Side-chain recognition between a minibinder and a DUF4258 protein

The target was a DUF4258 domain-containing protein from the Bacillus cereus group.

Target sequence: MSNSYFSYELSRIRKSLKEQRVLIGGHTELRCMKRGYFRKDIISCLNSGEITRVQNDSDDTKYIIEGEDSDGNPVVAVVAIRNMVEFDFKLVTFMPPVDNKRFSRVIGIKDTISYRVAI

Starting binder sequence: MSAAERARRYERQMREGDRYFDEFYAIVRSGASKRYILRELSRLKERVEAVMADPDAEDFLRDRLAVLRGGINSAIREIARRPD

Backbone model:
Amino acid sequence: MSNSYFSYELSRIRKSLKEQRVLIGGHTELRCMKRGYFRKDIISCLNSGEITRVQNDSDDTKYIIEGEDSDGNPVVAVVAIRNMVEFDFKLVTFMPPVDNKRFSRVIGIKDTISYRVAI
Amino acid sequence: MSAAERARRYERQMREGDRYFDEFYAIVRSGASKRYILRELSRLKERVEAVMADPDAEDFLRDRLAVLRGGINSAIREIARRPD
Repeated sequence: MSNSYFSYELSRIRKSLKEQRVLIGGHTELRCMKRGYFRKDIISCLNSGEITRVQNDSDDTKYIIEGEDSDGNPVVAVVAIRNMVEFDFKLVTFMPPVDNKRFSRVIGIKDTISYRVAI
Repeated sequence: MSAAERARRYERQMREGDRYFDEFYAIVRSGASKRYILRELSRLKERVEAVMADPDAEDFLRDRLAVLRGGINSAIREIARRPD
């Protein structure tokens, strides 16, 4: 069976992560903290996971990345493209998967204006 | 189609998608004139759209190229704003 065909895109996200160009807004960071996630969990997911789905609505593209947090538990990250030329990405959502297939389709959450901090 | 033939088809289309991304970055990083870059991005967009319309294109290739098309559109808008 074929493996992920988004390995090119994922390598770009990982390179951006190493270069501190994957940002998190204040709203998203607060929600992560309420769920008990730290930046190490986000880094773990992006480095261990795979892009399982792409949401492409007009010029708003999001990658759904299913991976593991730093403890090895399954987790889902939603990463939006901010600037494809400059490899700027933003973490939009970071949540545990649910038991059903509903969360393999992450419902788009509109970004709110927030402060940005490099992961 | 055999499993081996299916794997080769997918690998071929994965490499095809990678080549279109490489072309995009080569254009935007070329250091060429604004007019040249905008022209080449428009031409790349047409080729990308043609591949997306090809009935032989796999869904993953169409999804990847839809992302690239969005990136091309965004780059065209950004570059068009630059002073000449």

Every structure and binding effect described here was predicted by computation, not measured.

The first design carried F21V, which was predicted to make the binder stick to the target much less tightly. Phe21, in the binder's first helix, had rested against the target's Tyr8, Glu9 and Met84. With valine, no reliable complex emerged, probably because so short a side chain could not span those three residues.

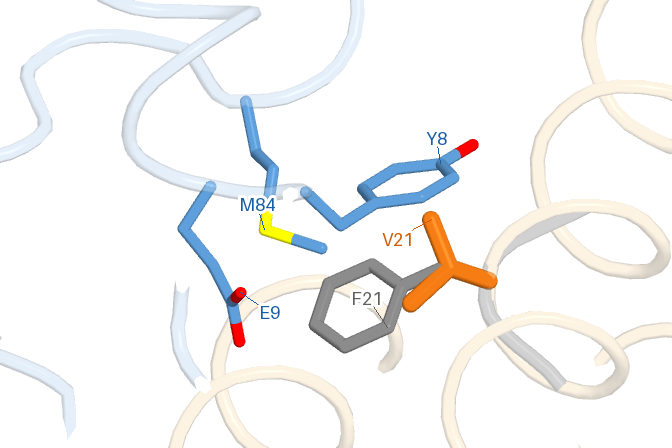
F21V overlaid on the earlier design's pose near target Tyr8, Glu9 and Met84, with the old side chain gray, the new one orange and the target's residues blue. Throughout, dashed lines are the polar contacts of just the one model drawn; the discussion ignores those that don't recur across predictions.

With Y25H, the starting binder was expected to bind far less tightly. Its Tyr25, one turn along the same helix, had hydrogen-bonded to the backbone of target Met84 and lain against Met84 and Phe87. The histidine variant could not be placed with confidence. Its smaller, more polar ring may have lacked both the reach and the nonpolar surface of tyrosine.

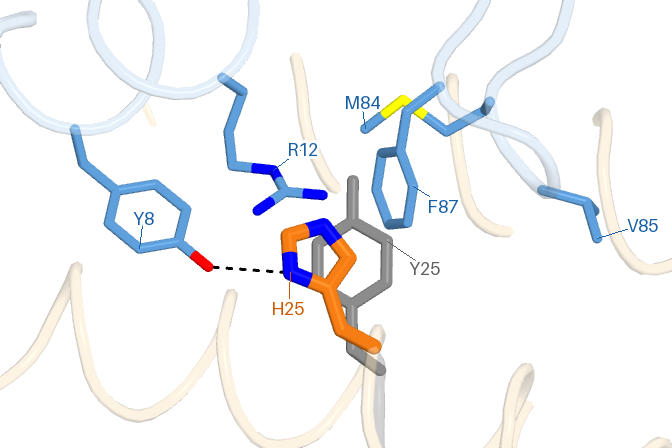
Y25H with target Tyr8, Arg12, Met84, Val85 and Phe87.

Our model estimated that F60M/S74G diminished binding relative to the start. Both positions lay in the binder's third helix, where Phe60 had touched target Tyr5 and Ser74 had no lasting contact. The new pose was uncertain. Methionine gave up an aromatic face and glycine tends to loosen helices, so either could have been responsible.

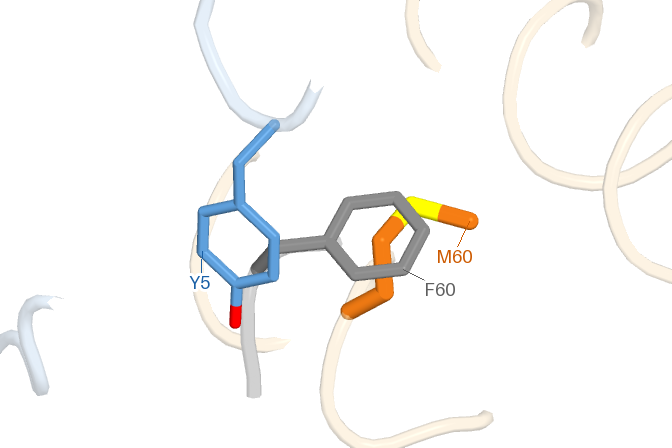
F60M beside target Tyr5.

D63Y/V67Y was predicted to loosen the starting binder's hold greatly. In the third helix, Asp63 had leaned on target Phe6, and Val67 on target Thr61 and Tyr63. No dependable pose was found. Two large rings a turn apart may have crowded this surface, though their effects could not be separated.

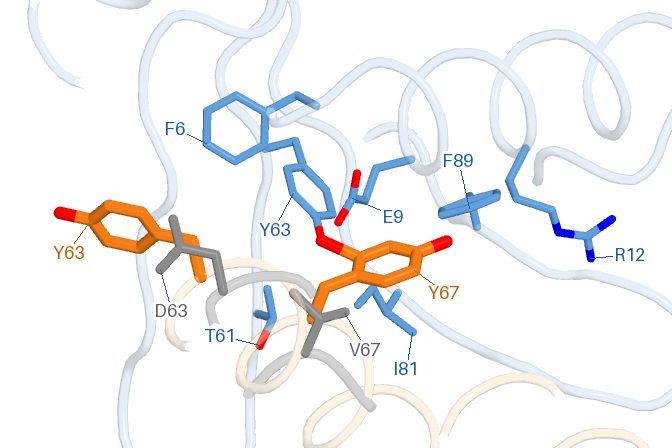
D63Y/V67Y among target Phe6, Glu9, Thr61, Tyr63 and Ile81.

With F60W/G70N, the binder was expected to bind more tightly than the start. Trp60 kept the contact with target Tyr5, offering it a broader ring. Gly70, also in the third helix, had only grazed target Asp59, whereas Asn70 lay against it and hydrogen-bonded to target Asn56, Thr61 and the backbone of Ser58. An amide both donates and accepts hydrogen bonds, which suits such a polar patch. Neither substitution could be credited alone, and both were carried forward in the best design so far.

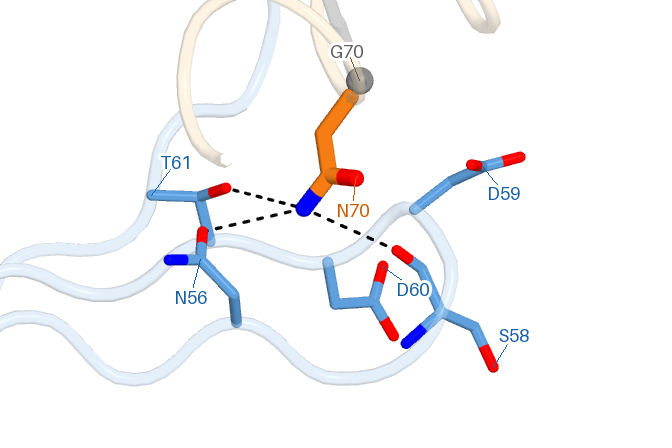
G70N with target Asn56, Ser58, Asp59 and Thr61.

Our model estimated that W60A, made in that new background, sharply diminished binding. Alanine removed the ring that had covered target Tyr5, and the complex lost any well-defined arrangement. Since Asn70 was still present, the result suggested that its hydrogen bonds could not compensate for missing bulk at binder position 60.

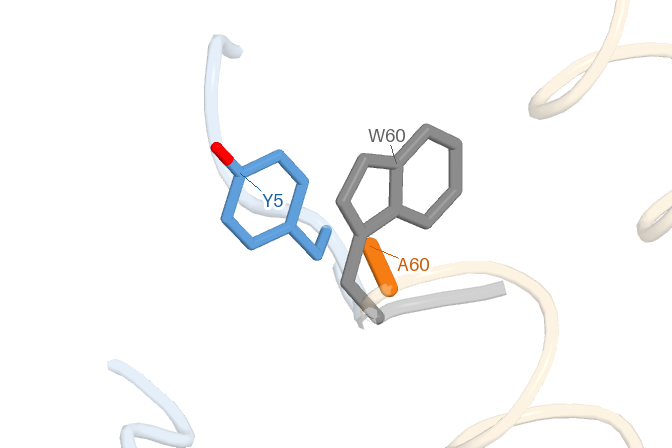
W60A overlaid on the earlier design's pose beside target Tyr5.

R64Y/V67T was predicted to make the binder adhere far more weakly than the best design so far. Arg64, in the third helix, had lain against target Phe6 and formed a salt bridge with Glu9, while binder Val67 had met target Thr61 and Tyr63. The variant gave no trustworthy pose. Tyrosine removed the charge and threonine made a nonpolar contact more polar, and either may have mattered.

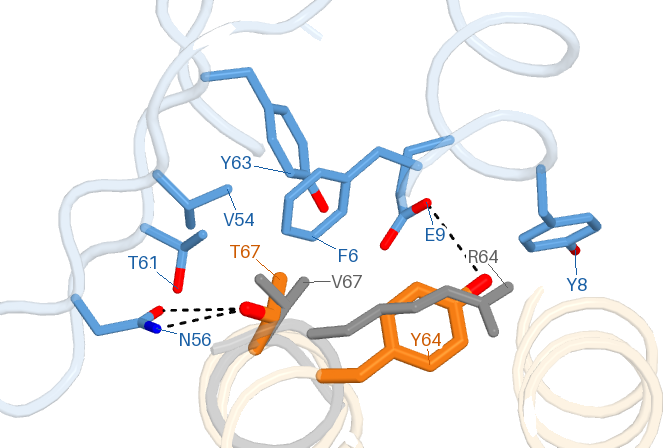
R64Y/V67T with target Phe6, Glu9, Thr61 and Tyr63.

With N73Y/R77S, the binder was expected to bind about as tightly as before, and the pair was not retained. From the third helix, Asn73 had hydrogen-bonded to target Asp59 and Arg77 had formed a salt bridge with it. Neither replacement held a contact, and binder Asn70 also lost its bond to target Thr61. The Asp59 interactions apparently added little, perhaps because water competes well for a charged loop residue.

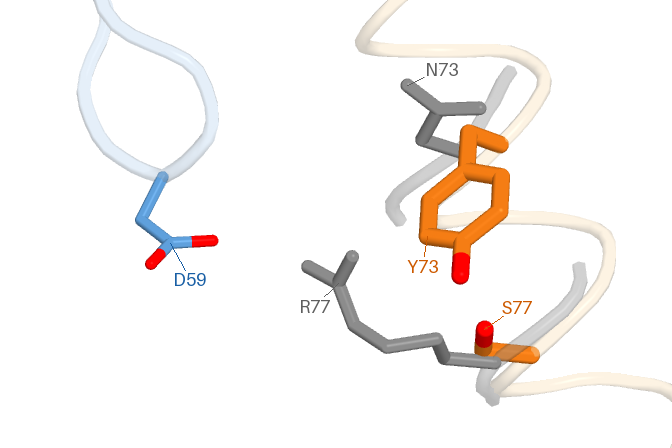
N73Y/R77S beside target Asp59.

Our model estimated that Y25E diminished binding. Glu25 still touched target Phe87 and gained a salt bridge with target Arg12, but tyrosine's hydrogen bond and packing at Met84 were gone. The binder's Phe24 and Val28 traded target Val85 for Phe87, and its Arg29 came near the like-charged Arg12. The new ion pair apparently did not repay these changes.

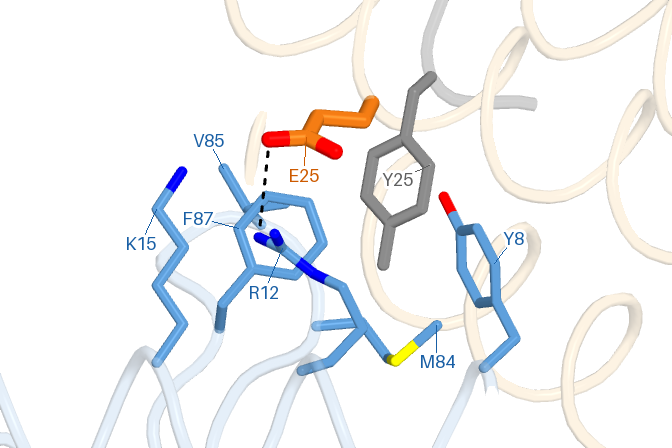
Y25E with target Arg12, Met84, Val85 and Phe87.

Y10F/N70G was predicted to weaken the binder's grip greatly. In the first helix, Phe10 still met target Tyr5 but lacked the hydroxyl of Tyr10, which had a hydrogen bond to the backbone of target Ser4. Restoring Gly70 erased the bonds to target Asn56, Ser58 and Thr61. Polar anchors thus vanished at two sites, and the cost could not be divided between them.

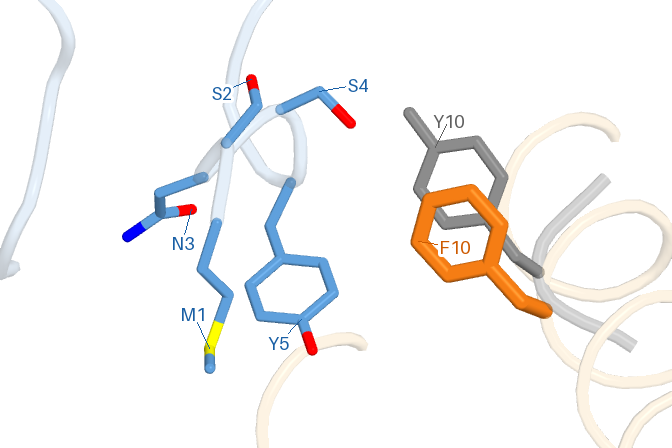
Y10F beside target Asn3, Ser4 and Tyr5.

With E11Q/F21H, the binder was expected to bind much less tightly, and its placement became uncertain. Glu11, in the first helix, had made no persistent contact, whereas Phe21 had bridged target Tyr8, Glu9 and Met84. Histidine was the likelier cause, given the earlier valine result, although this pair did not isolate it.

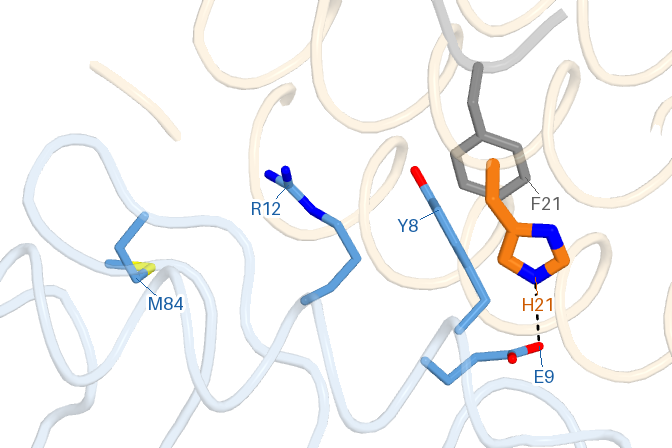
F21H with target Tyr8, Glu9, Arg12 and Met84.

Our model estimated that Y25L greatly diminished binding. Leucine preserved the contact with target Phe87 but neither touched Met84 nor bonded to its backbone. Nonpolar bulk alone therefore seemed insufficient. Histidine, glutamate and leucine had all fallen short at binder position 25, pointing to a need for tyrosine's combination of a long ring and a terminal hydrogen-bond donor.

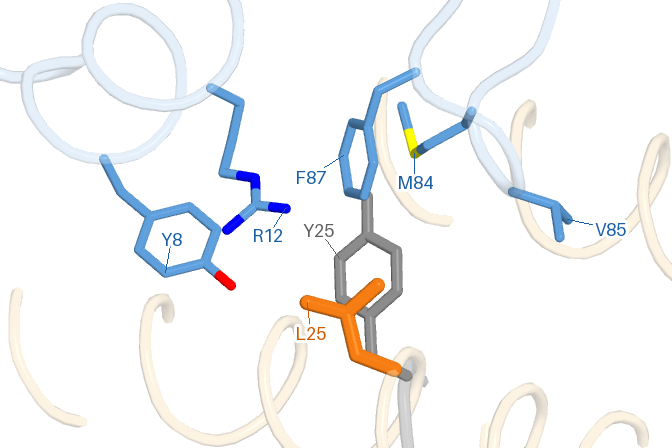
Y25L with target Met84, Val85 and Phe87.

A66L, in the third helix, was predicted to make the binder stick less tightly. Leucine lay against target Asn56 just as alanine had, while the backbone hydrogen bond between binder Asp63 and that residue disappeared. Binder Asp22 gained a contact with target Tyr8. A larger nonpolar group may have suited the Asn56 amide poorly, but the contacts offered no firm explanation.

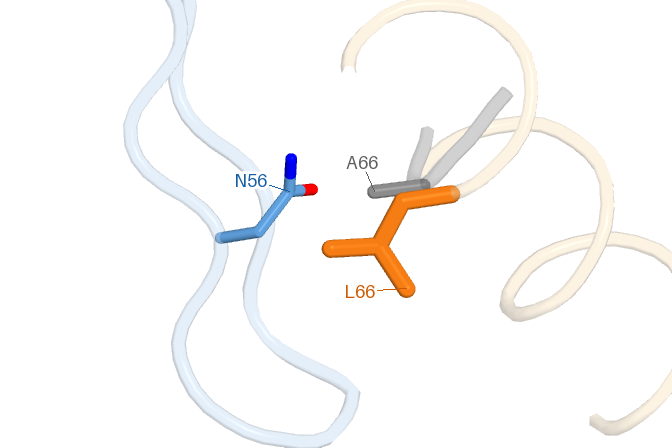
A66L beside target Asn56.

With R64F, the binder was expected to bind far less tightly, and no convincing complex was obtained. Phenylalanine could in principle have packed against target Phe6, as arginine had, but could not form the salt bridge with Glu9. This single substitution, consistent with the earlier pair containing tyrosine, suggested that the site needed arginine's charge and flexible reach.

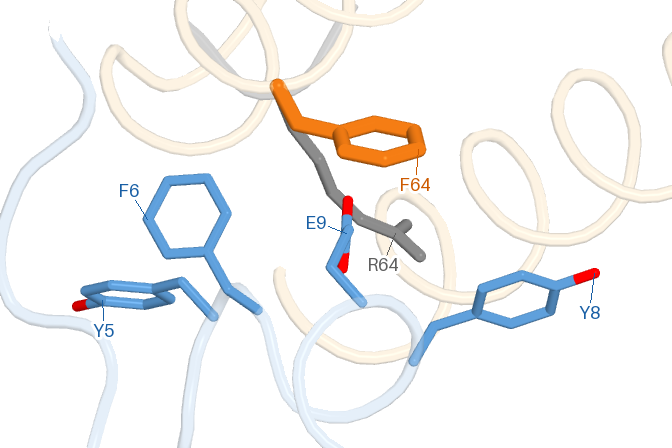
R64F overlaid on the earlier design's pose near target Tyr5, Phe6, Tyr8 and Glu9.

Our model estimated that V28I/G71D strongly diminished binding. Val28, in the first helix, had rested on target Val85, and Gly71, in the third, had just brushed target Met84. The variant's position was unresolved. Both substitutions added bulk beside one nonpolar loop, and aspartate added charge, so crowding or a buried carboxylate was a plausible cause.

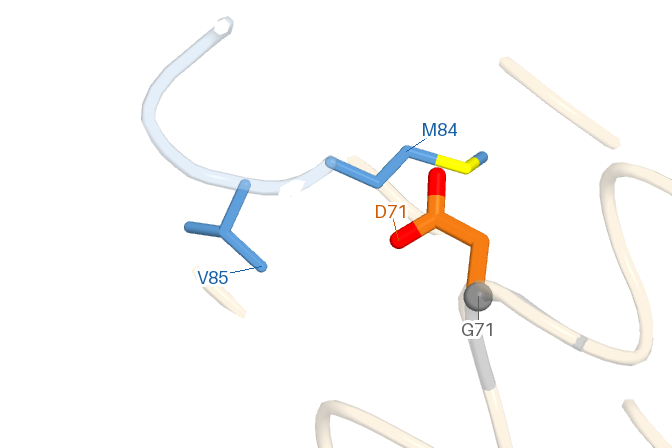
G71D overlaid on the earlier design's pose near target Met84 and Val85.

D63K was predicted to make the binder hold the target much more weakly, again without a reliable pose. In the best design so far, Asp63 had engaged target Asn56 through a backbone hydrogen bond, which lysine could also have made, so the contacts did not explain the loss. Reversing the charge next to binder Arg64 may have disturbed that stretch of helix.

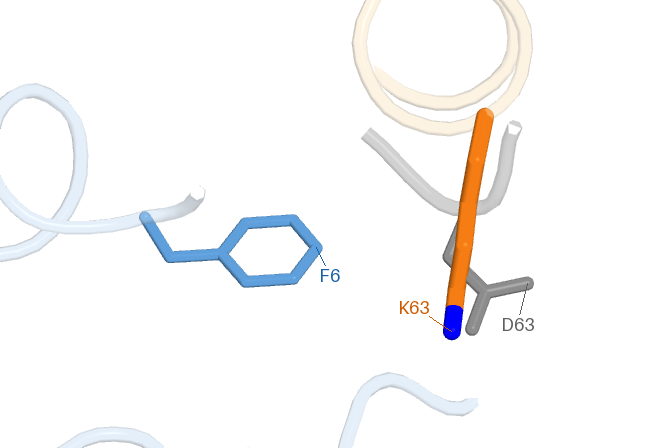
D63K near target Phe6.

With M14K, the binder was expected to bind far more tightly. Met14, in the first helix, had lain against target Tyr5. Lysine kept that contact and added a hydrogen bond to target Ser7, probably because its carbon chain could cover the ring while its amino group reached a polar partner. Binder Asp22 gained packing on target Tyr8, while Asp63 and Ala66 let go of target Asn56, and Val67 of target Tyr63. M14K joined F60W/G70N in the best design so far.

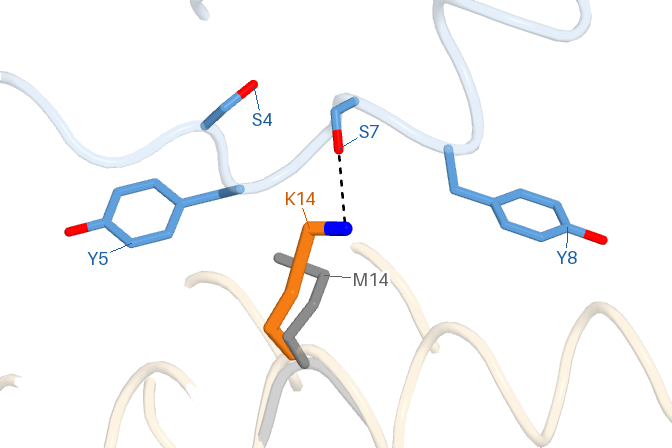
M14K with target Ser4, Tyr5, Ser7 and Tyr8.

Our model estimated that S74I, added to those three substitutions, greatly diminished binding. Ser74 had no regular partner on the target, yet the isoleucine variant could not be positioned reliably. No lost contact accounted for this. The branched side chain may have needed more room than the third helix had there.

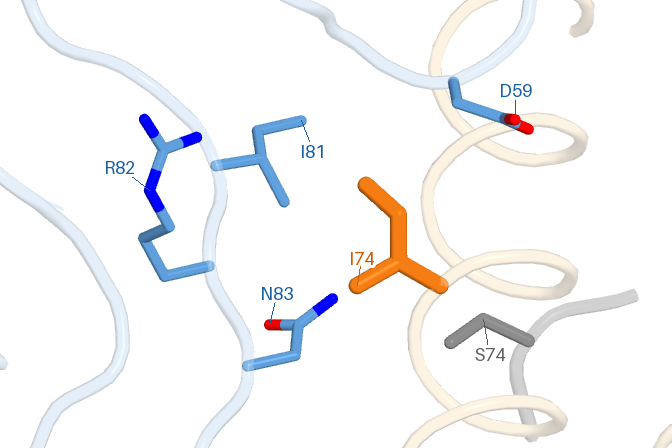
S74I near target Asp59, Ile81, Arg82 and Asn83.

L61F was predicted to make the binder stick far less tightly than the best design so far. Neither side chain at this third-helix position maintained contact with the target. However, binder Tyr10 lost its contact with target Asn3, and binder Arg64 its hydrogen bond to the backbone of target Tyr5, although Asp63 regained its bond to target Asn56. The effect was probably indirect, with the larger ring altering the binder's own packing.

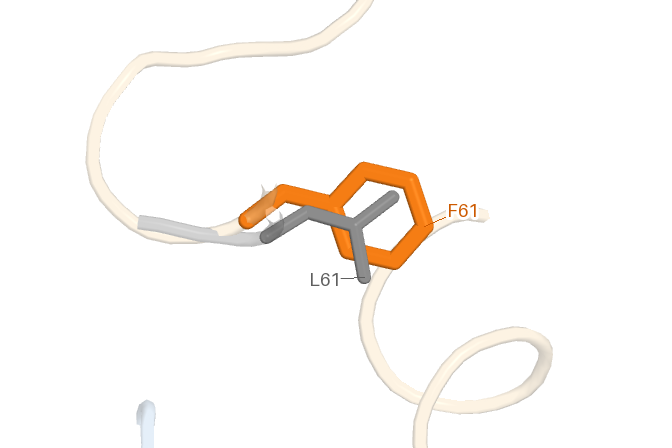
L61F, with no target residue close enough to be drawn.

The best design overall was M14K/F60W/G70N. It was predicted to bind far more tightly than the starting binder, and its interface was modelled with confidence.

Final binder sequence: MSAAERARRYERQKREGDRYFDEFYAIVRSGASKRYILRELSRLKERVEAVMADPDAEDWLRDRLAVLRNGINSAIREIARRPD

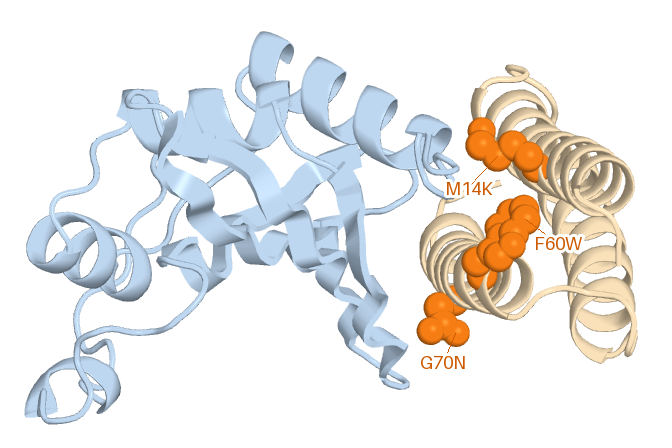
The final complex, with the target pale blue, the binder pale orange and the side chains that differ from the start shown as orange spheres.

The predictions favored a binder that surrounded target Tyr5 with Tyr10, Lys14 and a large aromatic residue at position 60, with Lys14 also reaching target Ser7. They favored Phe21 across target Tyr8, Glu9 and Met84, Tyr25 bonded to the backbone of target Met84, and Arg64 paired with target Glu9. An asparagine at binder position 70 suited the polar patch around target Asn56, although its benefit was seen only together with Trp60. Valines at binder positions 28 and 67, changed only in pairs, supplied compact contacts with target Val85 and Thr61.

The predictions disfavored shrinking the rings at binder positions 21 and 60, replacing Tyr25, exchanging Arg64 for an aromatic residue and reversing the charge at 63. Extra bulk at 61, 66 or 74 was also unfavorable, even where the original residue made no steady contact. The binder's side-chain contacts with target Asp59 from positions 73 and 77 appeared dispensable. Overall, the modelled target preferred side chains that combined close packing with a well-placed polar group.